The target was a DUF1425 domain-containing protein from Granulicella.

Target sequence: MNRMRLLAGAGVVMVLAGVSGCRSPYVQADVKNASGATVNLVEVDYPSASFGVQSLAPGAEFHYRFKILGEGETQILWTDAAEKQHTVKGPSLHEGLQGPLMVTITGATATWETQLH

Starting nanobody, numbered sequentially along the chain: QVQLQESGGGLVQAGGSLRLSCAASGSTSSIDVMGWYRQAPGKEREFVAGIDSEGVTFYADSVKGRFTISRDNDTVYLQMNSLKPEDTAVYYCAAGSPSGRPYPDEYSYWGQGTQVTVSS

Predicted structure:
Amino acid sequence: MNRMRLLAGAGVVMVLAGVSGCRSPYVQADVKNASGATVNLVEVDYPSASFGVQSLAPGAEFHYRFKILGEGETQILWTDAAEKQHTVKGPSLHEGLQGPLMVTITGATATWETQLH
Amino acid sequence: QVQLQESGGGLVQAGGSLRLSCAASGSTSSIDVMGWYRQAPGKEREFVAGIDSEGVTFYADSVKGRFTISRDNDTVYLQMNSLKPEDTAVYYCAAGSPSGRPYPDEYSYWGQGTQVTVSS
Repeated sequence: MNRMRLLAGAGVVMVLAGVSGCRSPYVQADVKNASGATVNLVEVDYPSASFGVQSLAPGAEFHYRFKILGEGETQILWTDAAEKQHTVKGPSLHEGLQGPLMVTITGATATWETQLH
Repeated sequence: QVQLQESGGGLVQAGGSLRLSCAASGSTSSIDVMGWYRQAPGKEREFVAGIDSEGVTFYADSVKGRFTISRDNDTVYLQMNSLKPEDTAVYYCAAGSPSGRPYPDEYSYWGQGTQVTVSS
């Protein structure tokens, strides 16, 4: 019953002139401190590298983007206001994943949320 | 236009330390990320460490725990401790506007490089 043919218009090809701006082979990471106190030495480890900040005020967040090289687990480390170090394991990652990754420090622990594809 | 001037390279014995500096001059208001790459003979240029204007630091696994990056405005420093022969390379300062760890083709400015040689 359906005999529809879709004619690809030349205008669609012209709109693709901005395709060179597609830059998202990356994991887009957000790290937020929801613990209510300043945390220090915040570090996120992922396959092949790490990123972090020296200090993160209550309610503050920071952003980072990366490509995954290889496979492995993630983790987040921080030192709380009482100078106790915490480590929380995150998801296992493999090469080629991309999309949002969020880590929230909630107190003595942290939560990870991802929409990686 | 931005110019990057590296200093602090040299010859050091394994286990030793060096501190690299890179000063940016010119139209530096467009710089967000500053960092270091290195290239050993016969190898591709590889990421070492970077820092953005918000103080986010990032390190390759091969140097984590041994190298420390820091930044004072438009000058970036790389403190290199516990040096190994495999750290021998030309070290390049890089600077650009994208936040996070950009890949080499995303940096707008590069220094001329400084040689670090670690003897056993």

All structures and outcomes here were computational predictions, not experimental measurements.

We begin with a trial that changed the binder's T to P at position 57, P to R at 98 and P to N at 102. It ranked far worse than its parent, the starting design. T57, in CDR2, had been hydrogen-bonded to the backbone of target G52, while both CDR3 prolines only grazed target R65. The variant could not be placed reliably on the target, so the parent stayed.

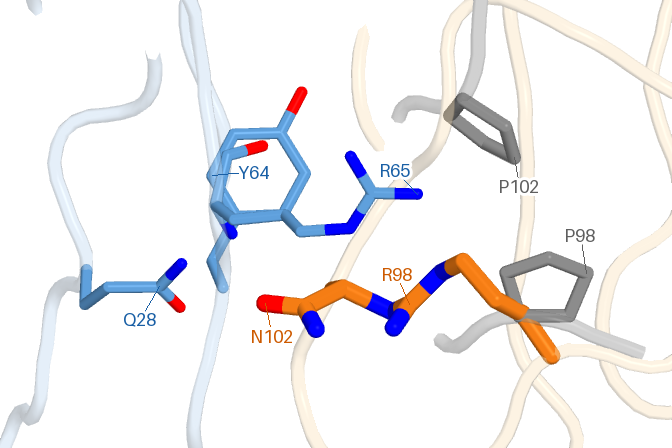
P to N at 102 and P to R at 98, overlaid on the parent's pose near target Q28, Y64 and R65, with old side chains gray, new ones orange and target residues blue. In every panel, a dashed line is a polar contact in that particular model; the text goes by what most predictions agree on, which may be fewer bonds.

Trial 2 combined T to P at position 57 with P to A at 98, and the calculation strongly disfavored it. Again no dependable complex emerged. The shared proline at 57 was the natural suspect, since proline lacks the amide hydrogen used in backbone pairing, although position 98 had changed both times too.

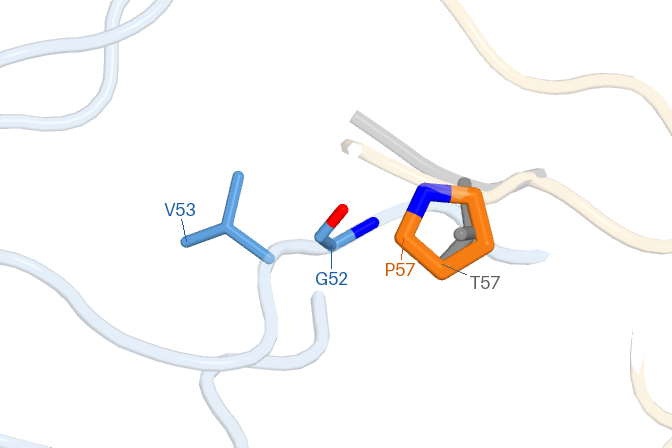
T to P at 57, overlaid on the parent's pose beside target G52 and V53.

Trial 3 made F to A at position 58, Y to W at 59 and P to D at 102. This design was predicted to bind better and became the parent. Y59 had offered only a backbone hydrogen bond to target S50. Tryptophan kept it and also lay against target E43, S50 and F51, so its broader ring plausibly helped. A58 still touched target F51 and Y64, as the phenylalanine had, and D102 brushed target Y64. The gain came even though binder S99 and E106 lost their bonds to target R65.

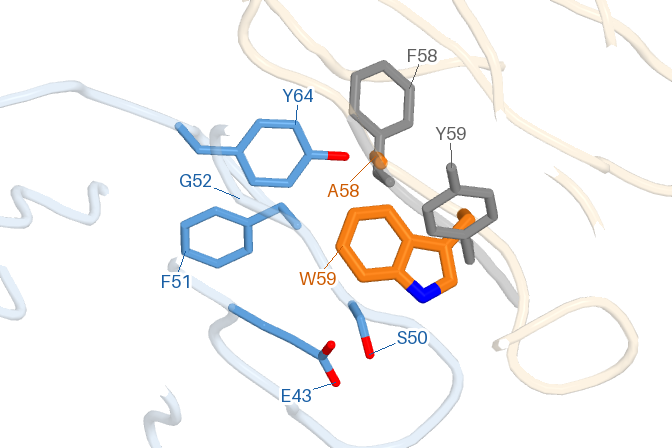
Y to W at 59 and F to A at 58, with target E43, S50, F51, G52 and Y64.

In trial 4, G to A at position 55 and V to A at 56 ranked much worse. G55 had only skimmed the target, but V56 had nestled against target V53 and F62. The binder moved, and A56 scarcely reached target G52 and V53. Alanine was probably too small for this hydrophobic patch, though losing glycine's flexibility may also have mattered.

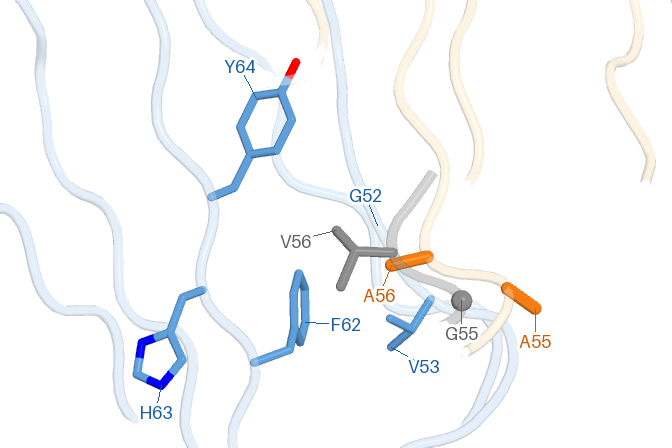
V to A at 56 and G to A at 55, near target V53 and F62.

Trial 5 brought A to N at position 58, W to Y at 59 and G to S at 100, and predicted binding fell sharply. N58 added a hydrogen bond to target Y64, and S100 met target Y26 while binder Y103 lost touch with it. Y59 kept only the backbone bond to target S50. The new contacts apparently could not make up for what was lost, notably the tryptophan's packing.

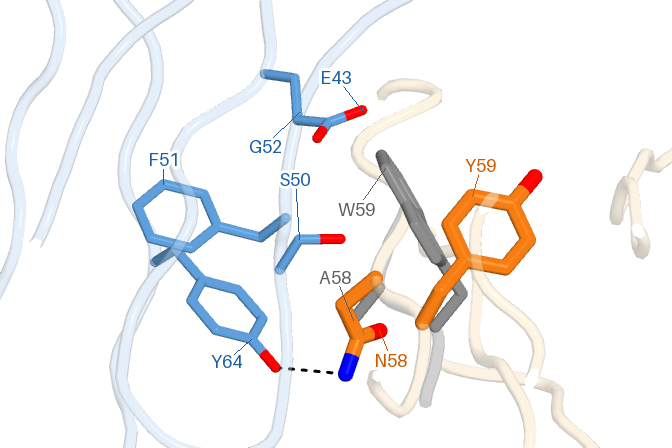
W to Y at 59 and A to N at 58, with target E43, S50, F51 and Y64.

Trial 6, S to F at position 29 and R to S at 101, was favored by the calculation and gave the next parent. Position 29, in CDR1, had no lasting target contact either way. R101 had grazed target R65, and in the altered pose S101 grazed target Y26 and R65. Removing a positive charge near an arginine may have helped, but the contacts did not explain the gain.

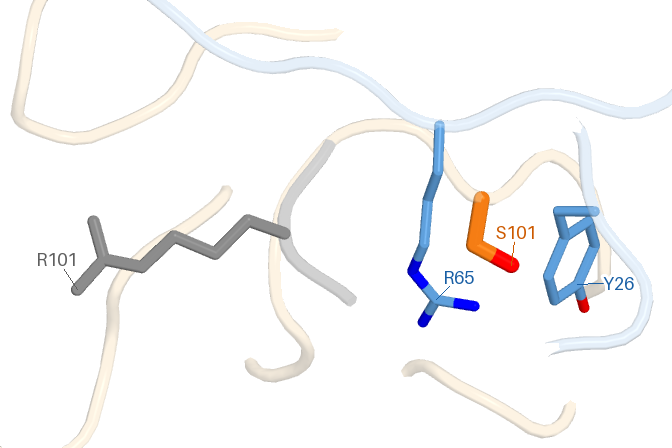
R to S at 101, with the old binder overlaid on the new pose near target Y26 and R65.

Trial 7 changed G to I at position 55, V to Q at 56 and S to Q at 99, and it ranked worse. With the binder repositioned, I55 was out of contact and Q99 remained at the fringe of target R65. Q56 reached target V53, F62 and Y64 and hydrogen-bonded to the backbone of target H63. That was more contact than valine made, but a polar amide may have been a poor match for so greasy a surface.

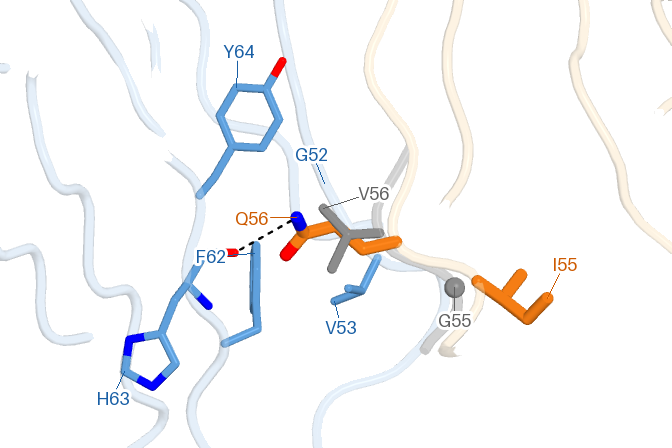
V to Q at 56 and G to I at 55, with target V53, F62, H63 and Y64.

The mutations of trial 8 were V to Y at position 56, W to Y at 59 and G to S at 100. The calculation disfavored them heavily and gave no trustworthy placement. G100 had been peripheral, so the likelier cause was disturbing both V56, against target V53 and F62, and W59, against target E43, S50 and F51.

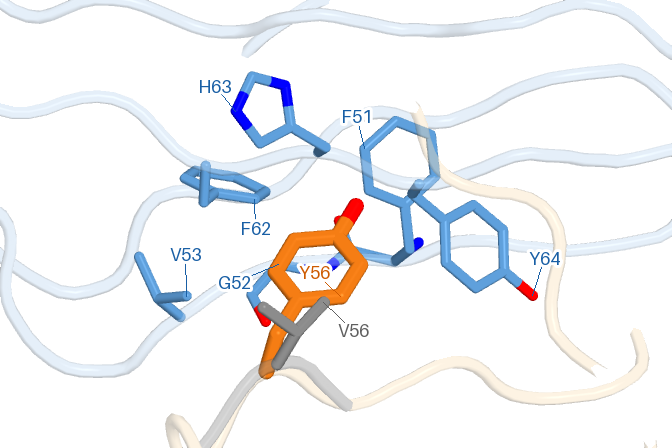
V to Y at 56, overlaid on the parent's pose near target V53, F62 and Y64.

Trial 9 rewrote part of CDR3 with P to I at position 98, S to D at 99 and G to D at 100. The ranking was essentially unchanged, and the parent was kept. All three positions gave up their faint contact with target R65, so the acids found no steady partner. In the adjusted pose, binder V56 gained target Y64 while binder Y103 lost target K67.

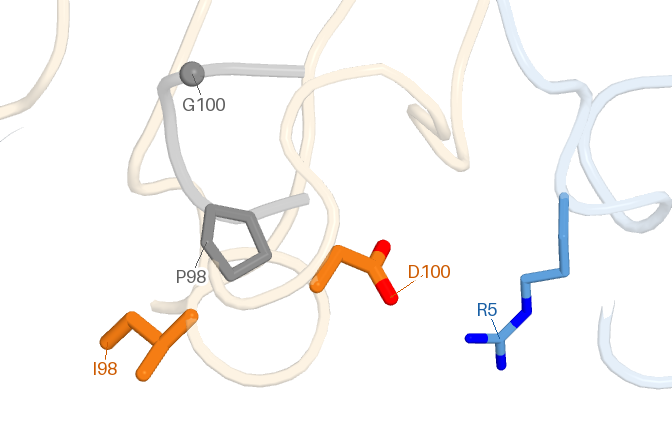
G to D at 100 and P to I at 98, with the old binder overlaid on the new pose near target R5.

Trial 10 introduced S to K at position 99, G to R at 100 and Y to R at 103, and ranked about level with the parent. The binder resettled with K99 still brushing target R65 and neither arginine in steady contact. Y103 had rested on target Y26 and K67, so that packing seemed dispensable.

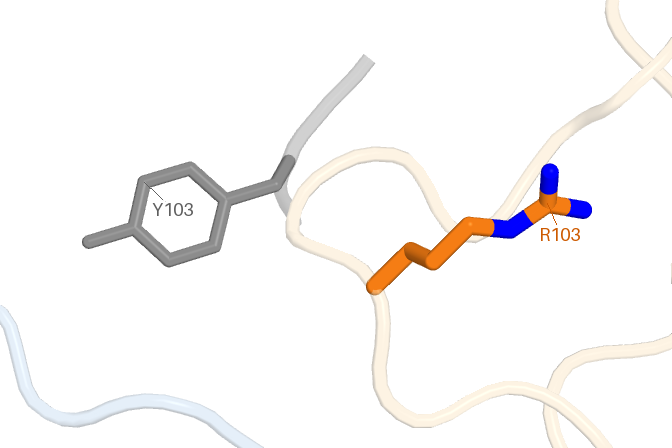
Y to R at 103, with the old binder overlaid on the new pose and no target residue close enough to draw.

With V to A at position 56, A to F at 58 and W to Y at 59, trial 11 was predicted to bind far worse. No reliable complex was found. The starting design had tolerated F58 and Y59, but alongside valine at 56. Giving up the tryptophan's packing while shrinking the side chain that met target V53 and F62 probably left too little to hold CDR2.

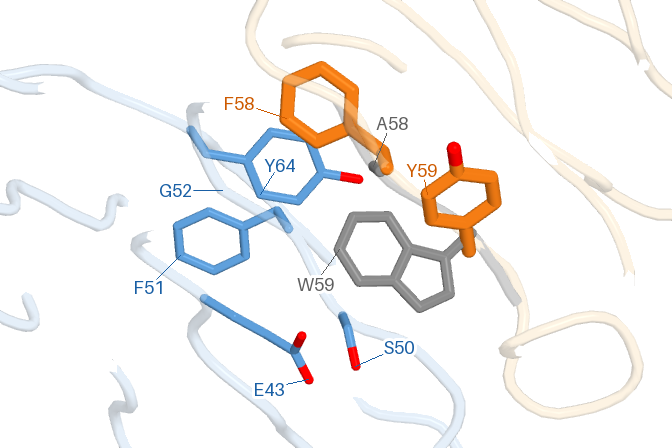
W to Y at 59 and A to F at 58, overlaid on the parent's pose near target E43, S50, F51 and Y64.

Trial 12, S to A at position 99 and G to D at 100, made no real difference to the ranking. Both positions lost their glancing contacts as the binder moved, and binder D102 formed a salt bridge with target R65. That new ion pair brought no net gain, and the parent remained.

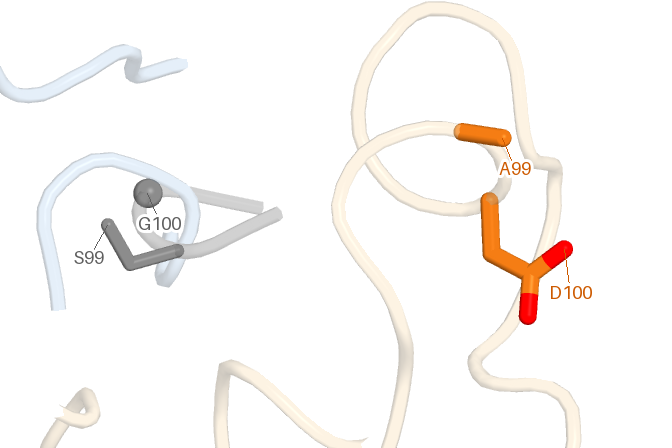
G to D at 100 and S to A at 99, with the old binder overlaid on the new pose and no target residue close enough to draw.

Trial 13 carried V to F at position 56, T to V at 57 and P to M at 98, and ranked far below the parent. F56 spread across target F51, V53, F62 and Y64, binder D61 gained packing against target A49, and M98 grazed target M4 and R5. V57 kept the backbone pairing with target G52 but, having no hydroxyl, lost threonine's side-chain bond to it. That loss, or a bulky ring pushing the binder into its new pose, could have outweighed the extra contact.

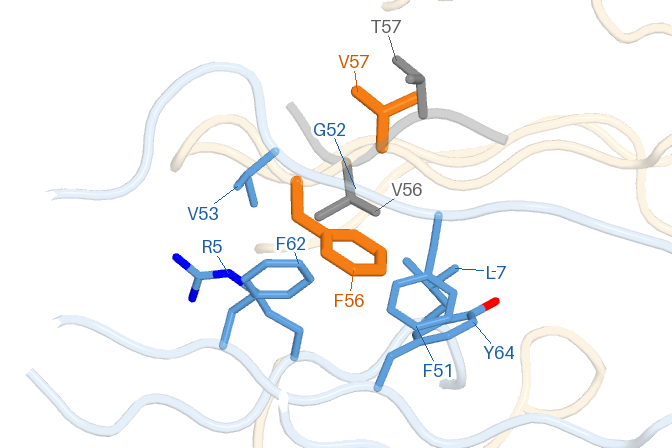
V to F at 56 and T to V at 57, with target F51, G52, V53, F62 and Y64.

In trial 14 came V to Y at position 56 and D to Y at 102, and the calculation was strongly against them. Y56 touched target V53 and F62, as valine had, but the binder sat differently. Y102 leaned on target Y64, whereas the aspartate had just skimmed target K67. No lost packing explained the drop, though it fitted the idea that position 56 accommodated a ring poorly.

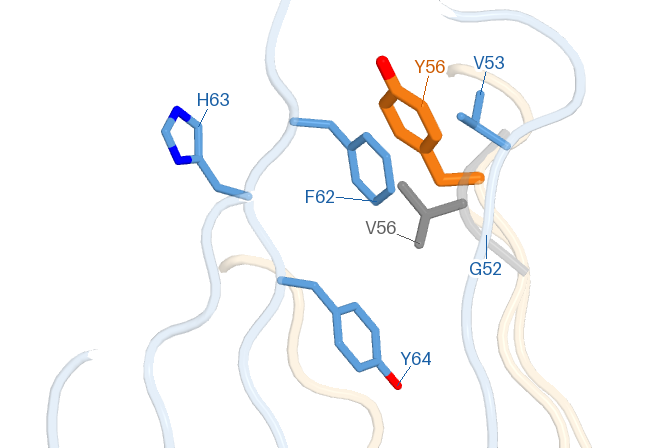
V to Y at 56, with target V53, F62 and Y64.

Trial 15 made E to G at position 54, P to G at 98 and Y to I at 103. It ranked better and took over as parent. Neither glycine held a target contact, while I103 lay against target Y26 and R65 where tyrosine had met Y26 and K67. In the new pose, binder S99 hydrogen-bonded to target R65, S101 rested against target Y64, and the backbone of D102 bonded to that same tyrosine. A more flexible CDR3 with a smaller hydrophobic residue at 103 may have settled closer, but no single mutation could be credited.

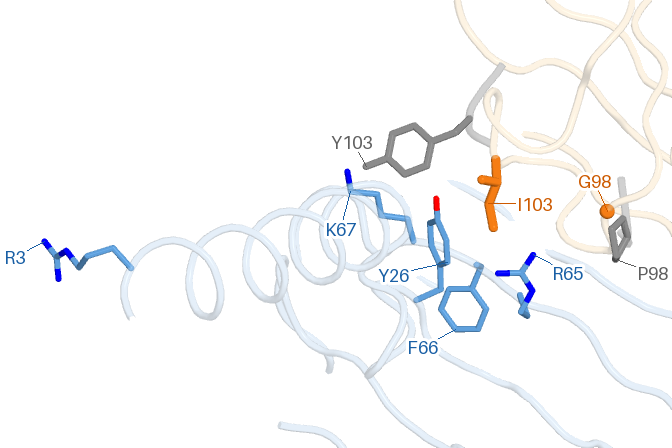
Y to I at 103 and P to G at 98, with target Y26, R65, F66 and K67.

Trial 16 paired V to F at position 56 with W to Y at 59, and was predicted to bind much worse. Valine had been touching target V53, F62 and Y64, whereas F56 met F51 and Y64 and left V53 and F62 behind. Y59 again kept only its backbone bond, and binder S99 lost its bond to target R65. New contacts from binder D61 to target A49 and from binder S101 to the backbone of target R65 evidently did not compensate.

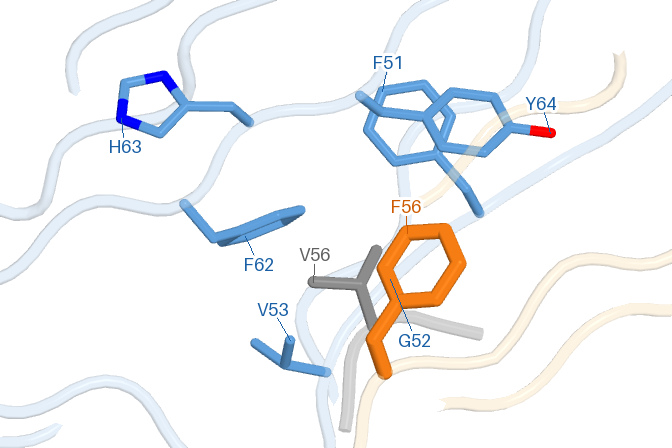
V to F at 56, with target F51, V53, F62 and Y64.

Trial 17 changed W to Y at position 59, S to I at 101 and I to L at 103. The calculation disfavored it. I101 still met target Y64, and L103 kept target Y26 while trading R65 for K67. The clear losses were the packing of position 59 and the backbone bond from binder D102 to target Y64. With V56 intact here, this added to the case for tryptophan.

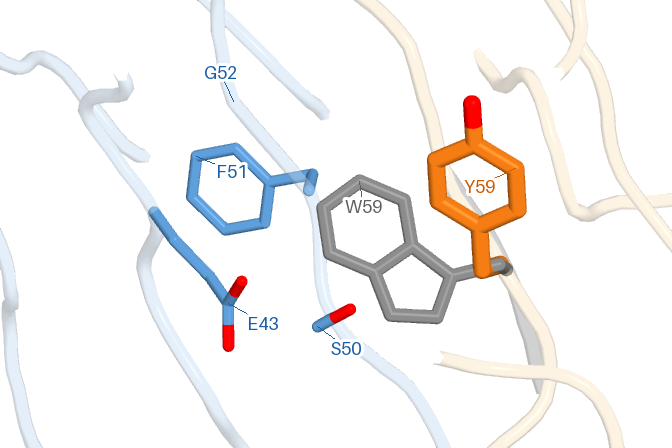
W to Y at 59, with target E43, S50, F51 and G52.

Trial 18, T to Q at position 57 and W to N at 59, ranked worse than the parent. Both residues kept their backbone pairing, with target G52 and S50 respectively. Gone were threonine's side-chain bond, tryptophan's packing and the backbone bond from binder D102 to target Y64. The side chains thus appeared to add something beyond holding the strands together.

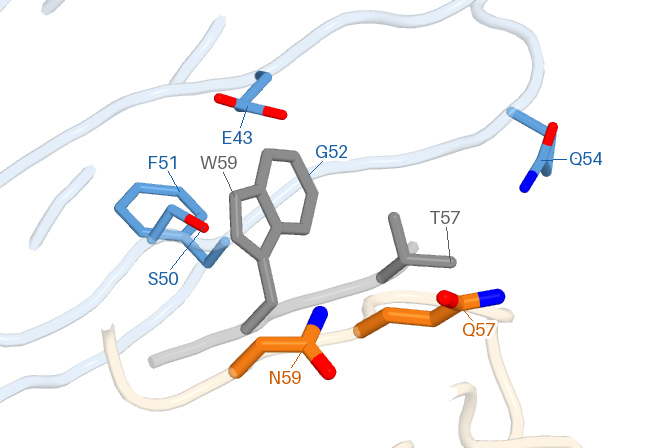
W to N at 59 and T to Q at 57, with target E43, S50, F51 and G52.

Trial 19 tried V to D at position 56, A to L at 58 and G to W at 100. It ranked far worse, with no credible placement on the target. A charge facing target V53, F62 and Y64 would be costly to bury. The added bulk at 58, beside target F51 and Y64, or at the previously peripheral 100 may have contributed.

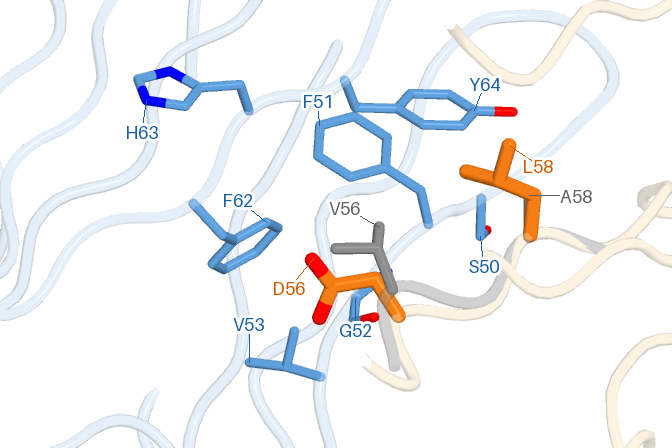
V to D at 56 and A to L at 58, overlaid on the parent's pose near target F51, V53, F62 and Y64.

The best design overall was that of trial 15, which accumulated the mutations of trials 3, 6 and 15. It ranked far better than the start, and its interface was modelled with confidence.

Final sequence: QVQLQESGGGLVQAGGSLRLSCAASGSTFSIDVMGWYRQAPGKEREFVAGIDSGGVTAWADSVKGRFTISRDNDTVYLQMNSLKPEDTAVYYCAAGSGSGSDIPDEYSYWGQGTQVTVSS

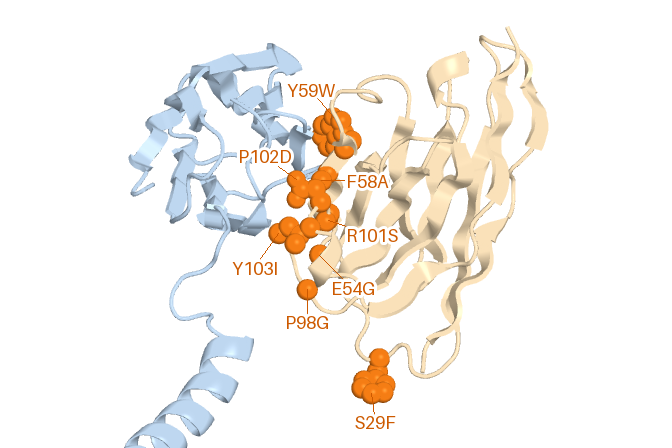
The whole final complex, with the target pale blue, the binder pale orange and side chains that differ from the start as orange spheres.

So what did the predictions favor against this target? Above all, they favored a CDR2 paired backbone to backbone with the target strand at S50 and G52. Binder position 56 was best as valine, compact and hydrophobic against target V53, F62 and Y64. Position 57 suited threonine, whose hydroxyl could reach target G52. Alanine sufficed at 58, and 59 was best as tryptophan, covering target E43, S50 and F51. In the framework, binder D61 bonded to the backbone of target S48 and A49, and binder K64 formed salt bridges with target E43 and D45, though neither was tested by mutation.

CDR3 was more forgiving. The favored version had glycine at 98, serines at 99 and 101 beside target R65 and Y64, and isoleucine at 103 against target Y26 and R65. Binder D102 engaged target Y46, Y64 and F66, and binder E106 paired with target R65. Adding charge at 99 and 100 brought no net benefit.

The changes to avoid were proline at 57, a smaller, aromatic, polar or charged residue at 56, and giving up the tryptophan at 59. Each was tried only alongside other mutations, but every design carrying one ranked below its parent.